The target was a globin from Rhodobacterales.

Target sequence: MSITEHELRMVQACLDRLRDDFDTRSMYFYDALFTRAPHLKSMFRDDLAGQGMKFMSTLDTIVLKLDNEDALASRYKGLGDMHATIGVEAADFQPMEEALIDTMRDALGDDFTPELETAWRKAYAIVSENMIRRGGMTR

Starting minibinder, 83 residues: SRERDLKFVEVFQDYAKVLPKDEKVELLKALVKEYPEVGVDPSEVEKLSEKELDELIDRTMKVIKKRGPTDQGMKAMMSMMPF

Here is the predicted structure of the unmutated complex.
């Protein structure tokens, strides 16, 4: 799935806007994820949501180079391998996508437009497809 | 399980080396606090070069593998995953 330069800038601006709230947004993400996919709770150790997670800050660094997949190749491989090690399968990225969208919708309210949702779904698809392709998630 | 946790630590060591410097610092501050056997004060981690941070990652992972990861150590490492 191709992300346009405009869509990438929208995602980056969204993260810039939320930067001071990253801890809260990461907590929301894991709560949304475990509501949608309770089976992942044991894999991620269910108290991660309360521990000041790095979800949003990690995503911010990935989004800076999202249009250059090769620049992030080792990071995608490592992320994919770690998810495989804890038992995450490729199909589990669907509820993770929806948890991310829940998080952005909650954070932005009316500012979470259909165009921004499309941009986030494209960004997520790039990340998840690289993690699946480069990591060992075929277990 | 203990085997799964040790496998995760092995995979995590490679991932830790590809983190941006500021993420390496935050990770290592949490880990050296949880594993005092490493012998490094968390405040000293901020002063290290990226080469020194990579060396400390290796030393820290060696300690974790030898004694076995704690629940808090596993949480610190897993917190470096975005999803």
């Amino acid at each position: 799935m191709s992300i346009t330069e405009h869509e990438l800038r929208m995602v980056q601006a969204c993260l810039d806007r939320l930067r001071d709230d990253f801890d809260t947004r990461s907590m929301y993400f894991y709560d949304a994820l475990f509501t949608r996919a309770p089976h992942l709770k044991s894999m991620f150790r269910d108290d991660l949501a309360g521990q000041g997670m790095k979800f949003m800050s990690t995503l911010d660094t990935i989004v800076l180079k999202l249009d250059n997949e090769d620049a992030l190749a080792s990071r995608y491989k490592g992320l994919g391998d770690m998810h495989a090690t804890i038992g995450v399968e490729a199909a589990d990225f669907q509820p993770m996508e929806e948890a991310l969208i829940d998080t952005m919708r909650d954070a932005l309210g009316d500012d979470f437009t259909p165009e921004l949702e499309t941009a986030w779904r494209k960004a997520y698809a790039i990340v998840s497809e690289n993690m699946i392709r480069r990591g060992g998630m075929t277990r | 399980s203990r085997e799964r946790d040790l496998k995760f630590v092995e995979v995590f060591q490679d991932y830790a080396k590809v983190l941006p410097k500021d993420e390496k610092v935050e990770l290592l501050k949490a880990l050296v606090k949880e594993y005092p056997e490493v012998g490094v004060d968390p405040s000293e981690v901020e002063k290290l070069s990226e080469k020194e941070l990579d060396e400390l990652i290796d030393r820290t992972m060696k300690v974790i593998k030898k004694r076995g990861p704690t629940d808090q150590g596993m949480k610190a490492m897993m917190s470096m995953m975005p999803f």

All structures and binding outcomes here were predicted by computation, and none was measured.

Round 1 combined D5Y, E26A and F83W. In the starting binder, the first reference, Asp5 and Glu26 formed salt bridges with target Arg45 and Lys54, respectively. The C-terminal Phe83 sat among target Phe29, Phe55, Met96, Tyr124 and Val127, its backbone hydrogen-bonded to target His83. Looking at these substitutions, the predicted binding verdict was unfavorable. Both salt bridges vanished, and Trp83 lost Met96 and the hydrogen bond. The missing charges or the bulkier ring could have been responsible.

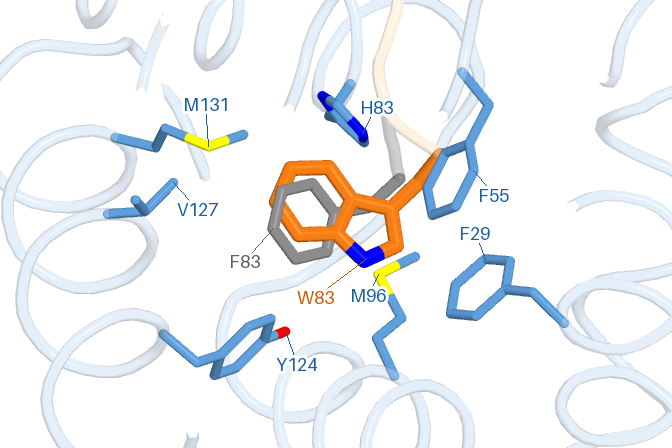
F83W with target Phe29, Phe55 and Tyor124's neighbors, old side chain in gray, new in orange and target residues in blue. These views use one predicted model apiece and draw its polar contacts as dashes; only those that persist from model to model count as bonds in the text.

Round 2 tried R4P, S79F and P82F. Binder Arg4, in helix 1, hydrogen-bonded to the backbone of target Ile86, Ser79 only grazed the target, and Pro82 rested on target Phe55, Thr58 and Leu79. Against the target, the variant was predicted to perform on par with the reference, so it was not kept. Phe82 additionally reached target Leu59, Val127 and Met131, and Phe79 met target Lys54. However, Pro4 made no lasting contact, and binder Tyr15 and Val18 let go of target Arg75. Losses along helix 1 may have cancelled the gains in the tail.

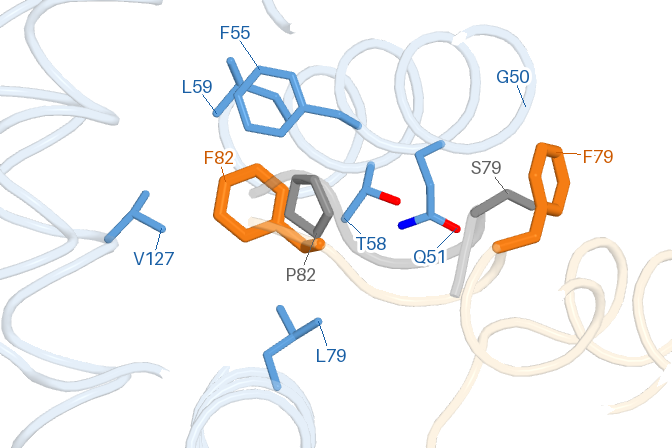
P82F and S79F with target Gln51, Phe55, Thr58, Leu59, Leu79 and Val127.

Round 3 paired E23K with F83L. Binder Glu23, in helix 2, formed a salt bridge with target Arg75, while Phe83 occupied the hydrophobic pocket. This variant was expected to show weaker binding than the reference. Lys23 hardly reached the target, and Leu83 touched only target Phe29 and Phe44. Reversing a charge beside an arginine was a plausible cost, though its effect could not be separated from the leucine's.

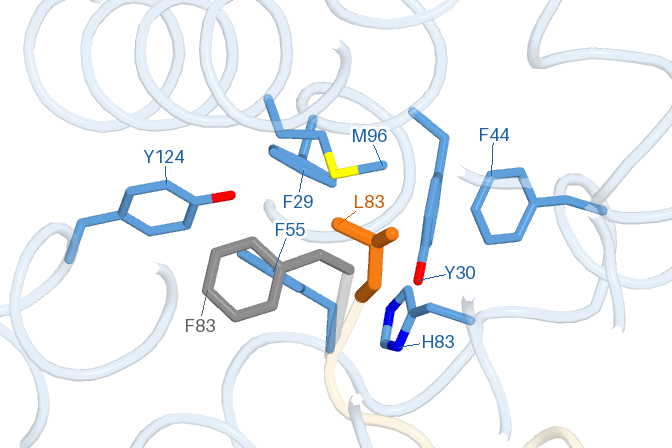
F83L with target Phe29, Phe44, Phe55 and Tyr124.

Round 4 introduced D5S and Y15E. Binder Asp5 paired with target Arg45, and Tyr15 lay across target Arg75, Gly78, Leu79 and Met82, hydrogen-bonding to the arginine. In the prediction, the variant performed far worse than the reference. It could not be placed reliably on the target, leaving no new contacts to interpret. A charged glutamate would presumably be a poor substitute for a ring covering that mostly nonpolar patch.

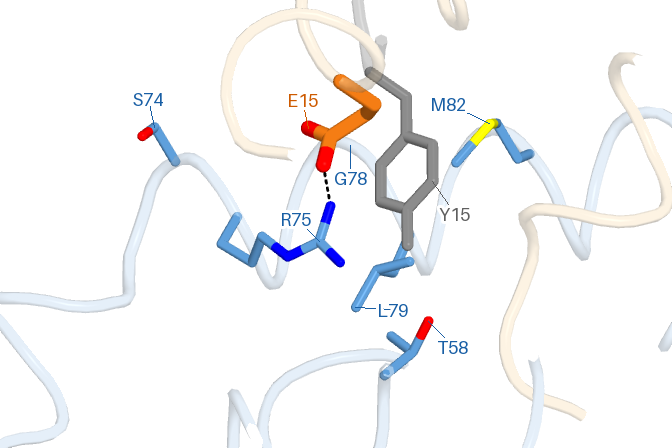
Y15E with target Arg75, Gly78, Leu79 and Met82.

Round 5 brought R4V, P82Q and F83T, changing the binder's contact with target Ile86, its proline against target Phe55 and its ring in the pocket. For this variant, the computed strength of binding shrank. Gln82 kept the proline's partners, but Val4 only brushed target Thr85, and Thr83 touched just target Phe44. Threonine was probably too small and polar for the pocket.

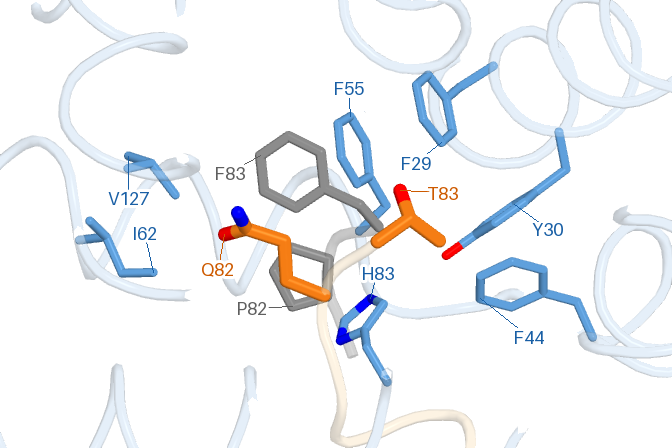
F83T and P82Q with target Phe29, Phe44, Phe55 and Val127.

Round 6 tested R4Q and M81R. Binder Arg4 touched target Ile86, while Met81, in the tail, lay against target Leu79, Met82 and His83. The modelled effect on binding was severely detrimental. Gln4 scarcely met Ile86. Arg81 hydrogen-bonded to the backbone of target Met43 and touched target Phe44 and Met82, giving up Leu79 and His83. A long cation may have been hard to accommodate in such hydrophobic surroundings.

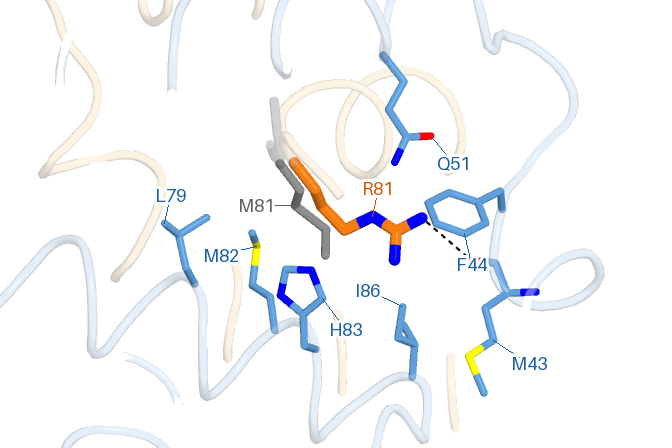
M81R with target Met43, Phe44, Leu79, Met82 and His83.

Round 7 combined V18T, M78E and M81A. Binder Val18 touched target Ser74 and Arg75. Met78, in helix 5, lay against target Phe44, Arg45, Leu48 and Ile86, and Met81 against target Leu79, Met82 and His83. The predicted verdict on this set was favorable, and all three substitutions entered the reference. Glu78 formed a salt bridge with Arg45, Thr18 kept the valine's partners, and Ala81 retained only Met82. Binder Pro82 and Phe83 gained packing against target Lys54 and His83, respectively. The new charge pair and a less crowded tail might both have helped, but neither was tested alone.

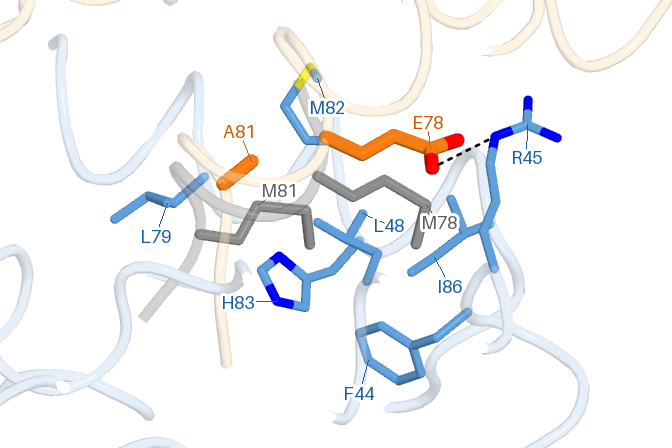
M81A and M78E with target Phe44, Arg45, Met82 and His83.

Round 8 made Y15L and K75F. Binder Tyr15 covered target Gly78, Leu79 and Met82, while binder Lys75 touched target Arg45 and formed a salt bridge with target Asp47. The variant was predicted to perform far worse than the new reference. Leu15 still reached the tyrosine's patch, and Phe75 added target Leu48 and Gln51. However, the Asp47 bridge disappeared, as did the one between binder Glu26 and target Lys54. Extra nonpolar contact apparently could not make up for the lost charge pairs, the lost tyrosine ring, or both.

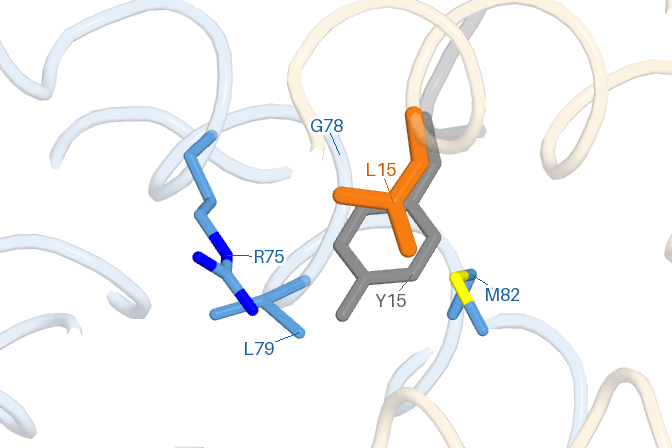
Y15L with target Arg75, Gly78, Leu79 and Met82.

Round 9 tried P20Y and M80Y. Binder Pro20, in the loop after helix 1, touched target Thr61, and Met80 leaned on target Lys54. The variant was expected to bind more strongly than the reference, and both tyrosines were carried forward. Tyr20 hydrogen-bonded to the Thr61 backbone and extended to target Leu64 and Lys65, while Tyr80 stayed on Lys54. The wider footprint at position 20 offered the more visible explanation, although Tyr80 may have contributed.

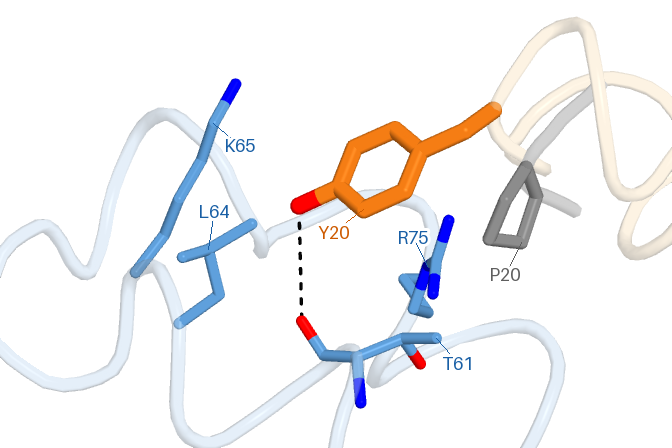
P20Y with target Thr61, Leu64, Lys65 and Arg75.

Round 10 paired V11L with F83Q. Binder Val11 touched target Asp81 and Met82, and Phe83 was by now surrounded by target residues including Phe55, Leu59, Ile62, Tyr124, Val127 and Met131. As modelled, the variant performed far worse than the reference. Leu11 kept the same partners, whereas Gln83 held only target Phe55, His83 and Met131. Burying a polar amide in an oily pocket was the likely penalty.

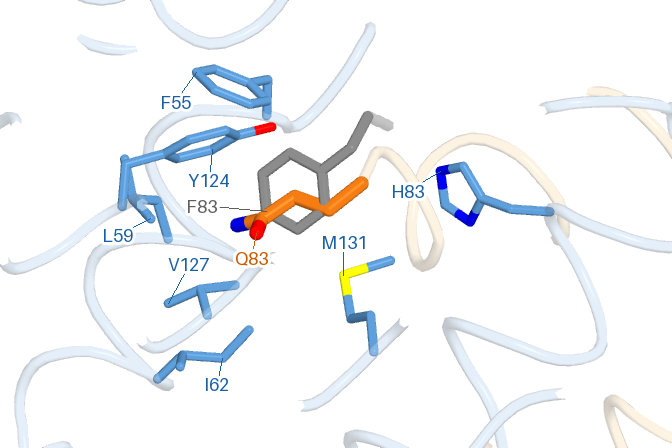
F83Q with target Phe55, Leu59, His83 and Met131.

Round 11 introduced Y15V and E78D. Binder Tyr15 spanned target Arg75, Gly78, Leu79 and Met82, and Glu78 paired with target Arg45. Predicted binding strength fell sharply. Val15 reached only Gly78 and Met82, and Asp78 kept the salt bridge but no longer packed against the arginine. Both side chains may simply have been too short.

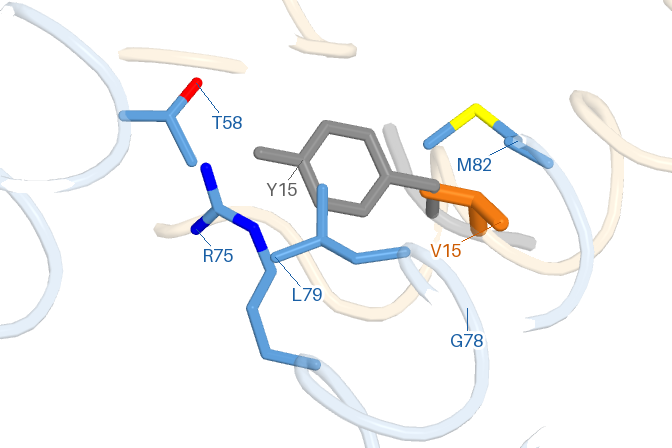
Y15V with target Arg75, Gly78, Leu79 and Met82.

Round 12 changed helix 1 with F8L and V11M. Binder Phe8 rested on target Met82, Thr85 and Ile86, and Val11 on target Asp81 and Met82. The computed effect on binding was detrimental. Leu8 kept the ring's partners, while Met11 lost Met82. These modest contact changes explained little, though a flat ring might cover that surface more closely than leucine.

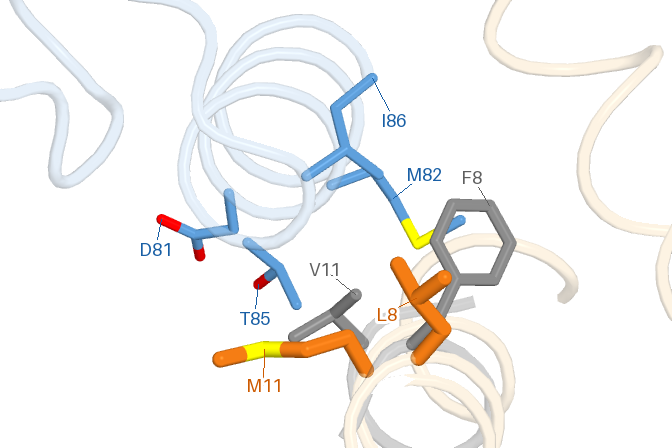
F8L and V11M with target Asp81, Met82, Thr85 and Ile86.

Round 13 combined F12W, L19F and Y80S. Binder Phe12 touched target Met82, Leu19 skimmed target Arg75, and Tyr80 lay on target Lys54. Looking at the three together, the predicted verdict was strongly unfavorable. Trp12 stayed on Met82, and Phe19 met Arg75 while binder Tyr15 lost it. Ser80 gave up Lys54, and the backbone of binder Ala81 lost a hydrogen bond to target His83. A loosened tail and crowding near Tyr15 were both possible causes.

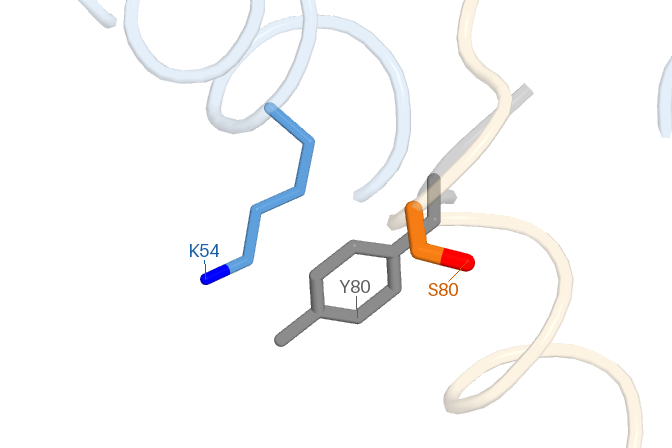
Y80S with target Lys54.

Round 14 tested F8M and E23R. Binder Phe8 covered target Met82, Thr85 and Ile86, while Glu23 touched target Thr61 and paired with target Arg75. Against the target, the variant was predicted to do worse than the reference. Met8 lost Ile86, and Arg23 traded the salt bridge for a hydrogen bond to target Ser57. Together with round 3, this suggested a preference for an acid at position 23, although neither charge reversal came alone.

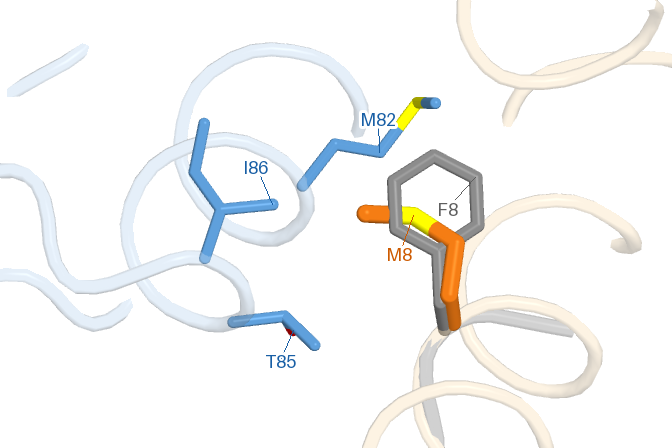
F8M with target Met82, Thr85 and Ile86.

Round 15 made L27A and F83L. Binder Leu27, in helix 2, had no persistent contact with the target, and Phe83 filled the pocket. The variant was expected to show stronger binding than the reference, and it became the new one. Ala27 also stayed off the target. Leu83 touched target Phe55, Leu59 and Met131 and, unlike in round 3, kept the backbone hydrogen bond to target His83. Binder Lys75 shifted from target Asp47 to Gln51. The contacts did not readily explain the gain, which might have come from a small adjustment in the binder's own packing.

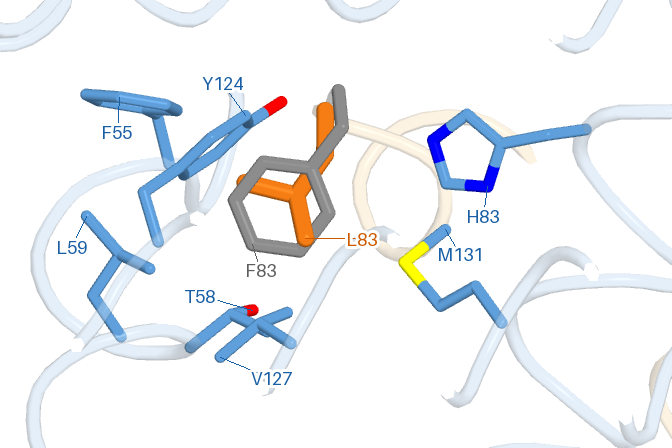
F83L with target Phe55, Leu59, His83 and Met131.

Round 16 tried Y20P and E78F. Binder Tyr20 lay on target Thr61 and Leu64, and Glu78 held its salt bridge to target Arg45. In the model, the variant performed far worse than the reference. Pro20 made only glancing contact, and Phe78 settled on target Ile86 with no charge to offer Arg45. Weakening two separate anchors probably accounted for the drop.

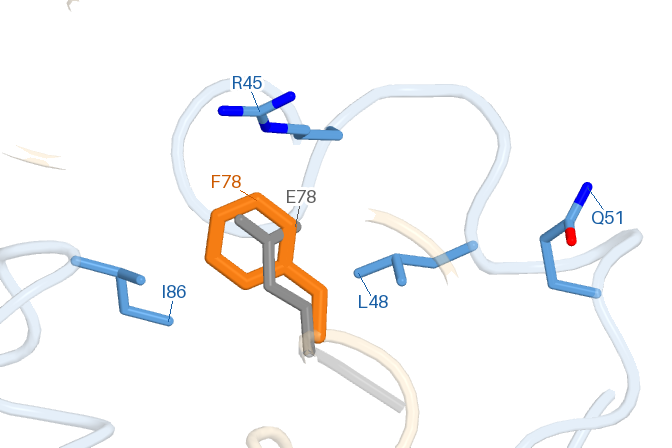
E78F with target Arg45, Leu48, Gln51 and Ile86.

Round 17 paired V11L with L83F. Binder Val11 touched target Asp81 and Met82, and Leu83 touched target Phe55, Leu59 and Met131. Predicted binding strength held about steady, and the reference was unchanged. Leu11 kept the valine's partners, and Phe83 added packing against target Thr58, Ile62, His83 and Val127. The pocket therefore seemed to accept either leucine or phenylalanine. The apparent tolerance of Leu11 also pointed to glutamine as the main problem in round 10.

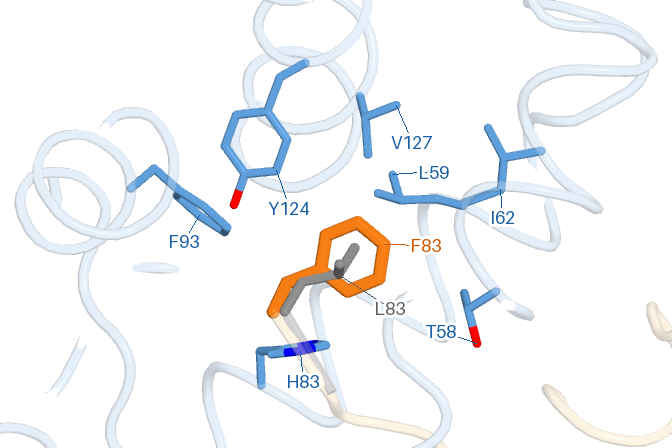
L83F with target Thr58, Leu59, Ile62, His83 and Val127.

Round 18 introduced Y20P and A81I. Binder Tyr20 covered target Thr61 and Leu64, and Ala81 sat against target His83. The predicted effect on binding was strongly detrimental. Pro20 lost both partners. Ile81 added target Ile86, but neighboring binder Pro82 came off target Lys54. This second large drop with Y20P supported a role for the tyrosine, though bulk at position 81 may also have hurt.

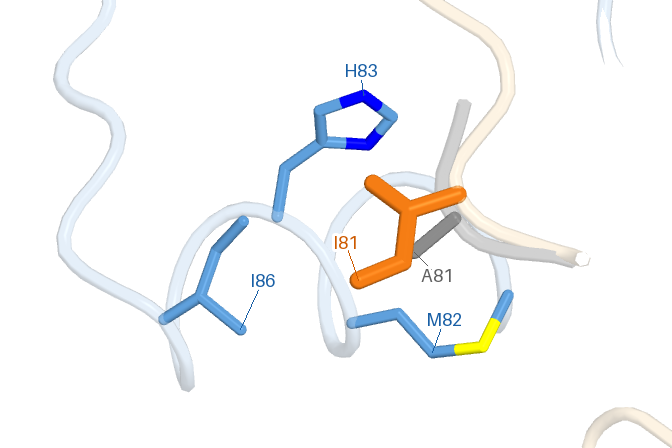
A81I with target Met82, His83 and Ile86.

Round 19 combined F8Y, E78D and L83A. Binder Phe8 lay on target Met82, Thr85 and Ile86, Glu78 paired with target Arg45, and Leu83 occupied the pocket. For this variant, computed binding strength shrank greatly. Tyr8 and Asp78 preserved their predecessors' contacts. Ala83 moved to target Phe29 and Met96, and its backbone hydrogen bond switched from target His83 to Tyr124. An underfilled pocket was a likely cause, but Asp78 had also been part of the large loss in round 11.

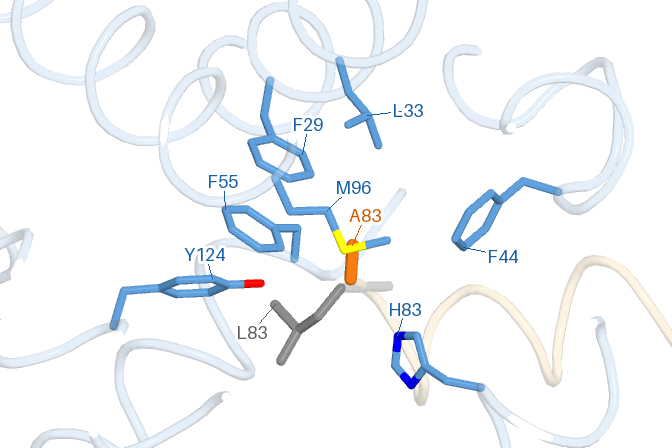
L83A with target Phe29, Phe55, His83, Met96 and Tyr124.

The best design overall was the one from round 15, carrying V18T, P20Y, L27A, M78E, M80Y, M81A and F83L. It was predicted to bind far better than the start, with a confidently modelled interface.

Final sequence: SRERDLKFVEVFQDYAKTLYKDEKVEALKALVKEYPEVGVDPSEVEKLSEKELDELIDRTMKVIKKRGPTDQGMKAMESYAPL

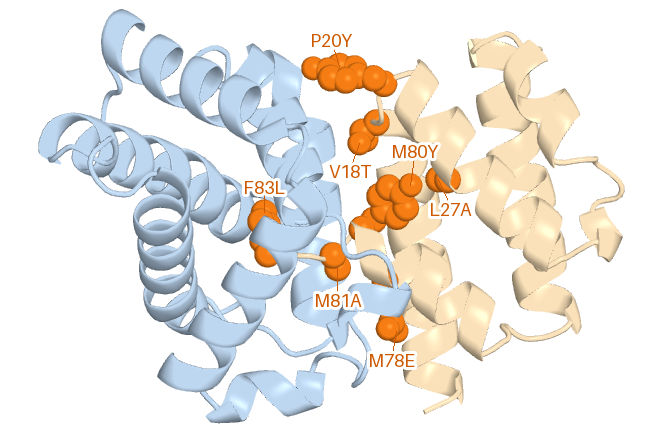
The final complex, with the target in pale blue, the binder in pale orange and side chains that differ from the start as orange spheres.

Since substitutions always came in groups, the preferences at single positions remained inferences. The predictions favored a binder whose tail placed leucine or phenylalanine at position 83 among target Phe55, Leu59 and Met131, with a small residue at 81 and tyrosine at 80 against target Lys54. Along helix 1 they favored aromatic Phe8 and Tyr15 on the target helix running from Arg75 to Ile86, followed by Tyr20 reaching target Thr61 and Leu64. Around those contacts, they favored binder glutamates at 23, 26 and 78, facing target Arg75, Lys54 and Arg45, respectively. The choices to avoid, by the same predictions, were polar or tiny side chains at 83, nonaromatic ones at 8 or 15, proline at 20, positive charge at 23 or 81, and a shortened or missing acid at 78.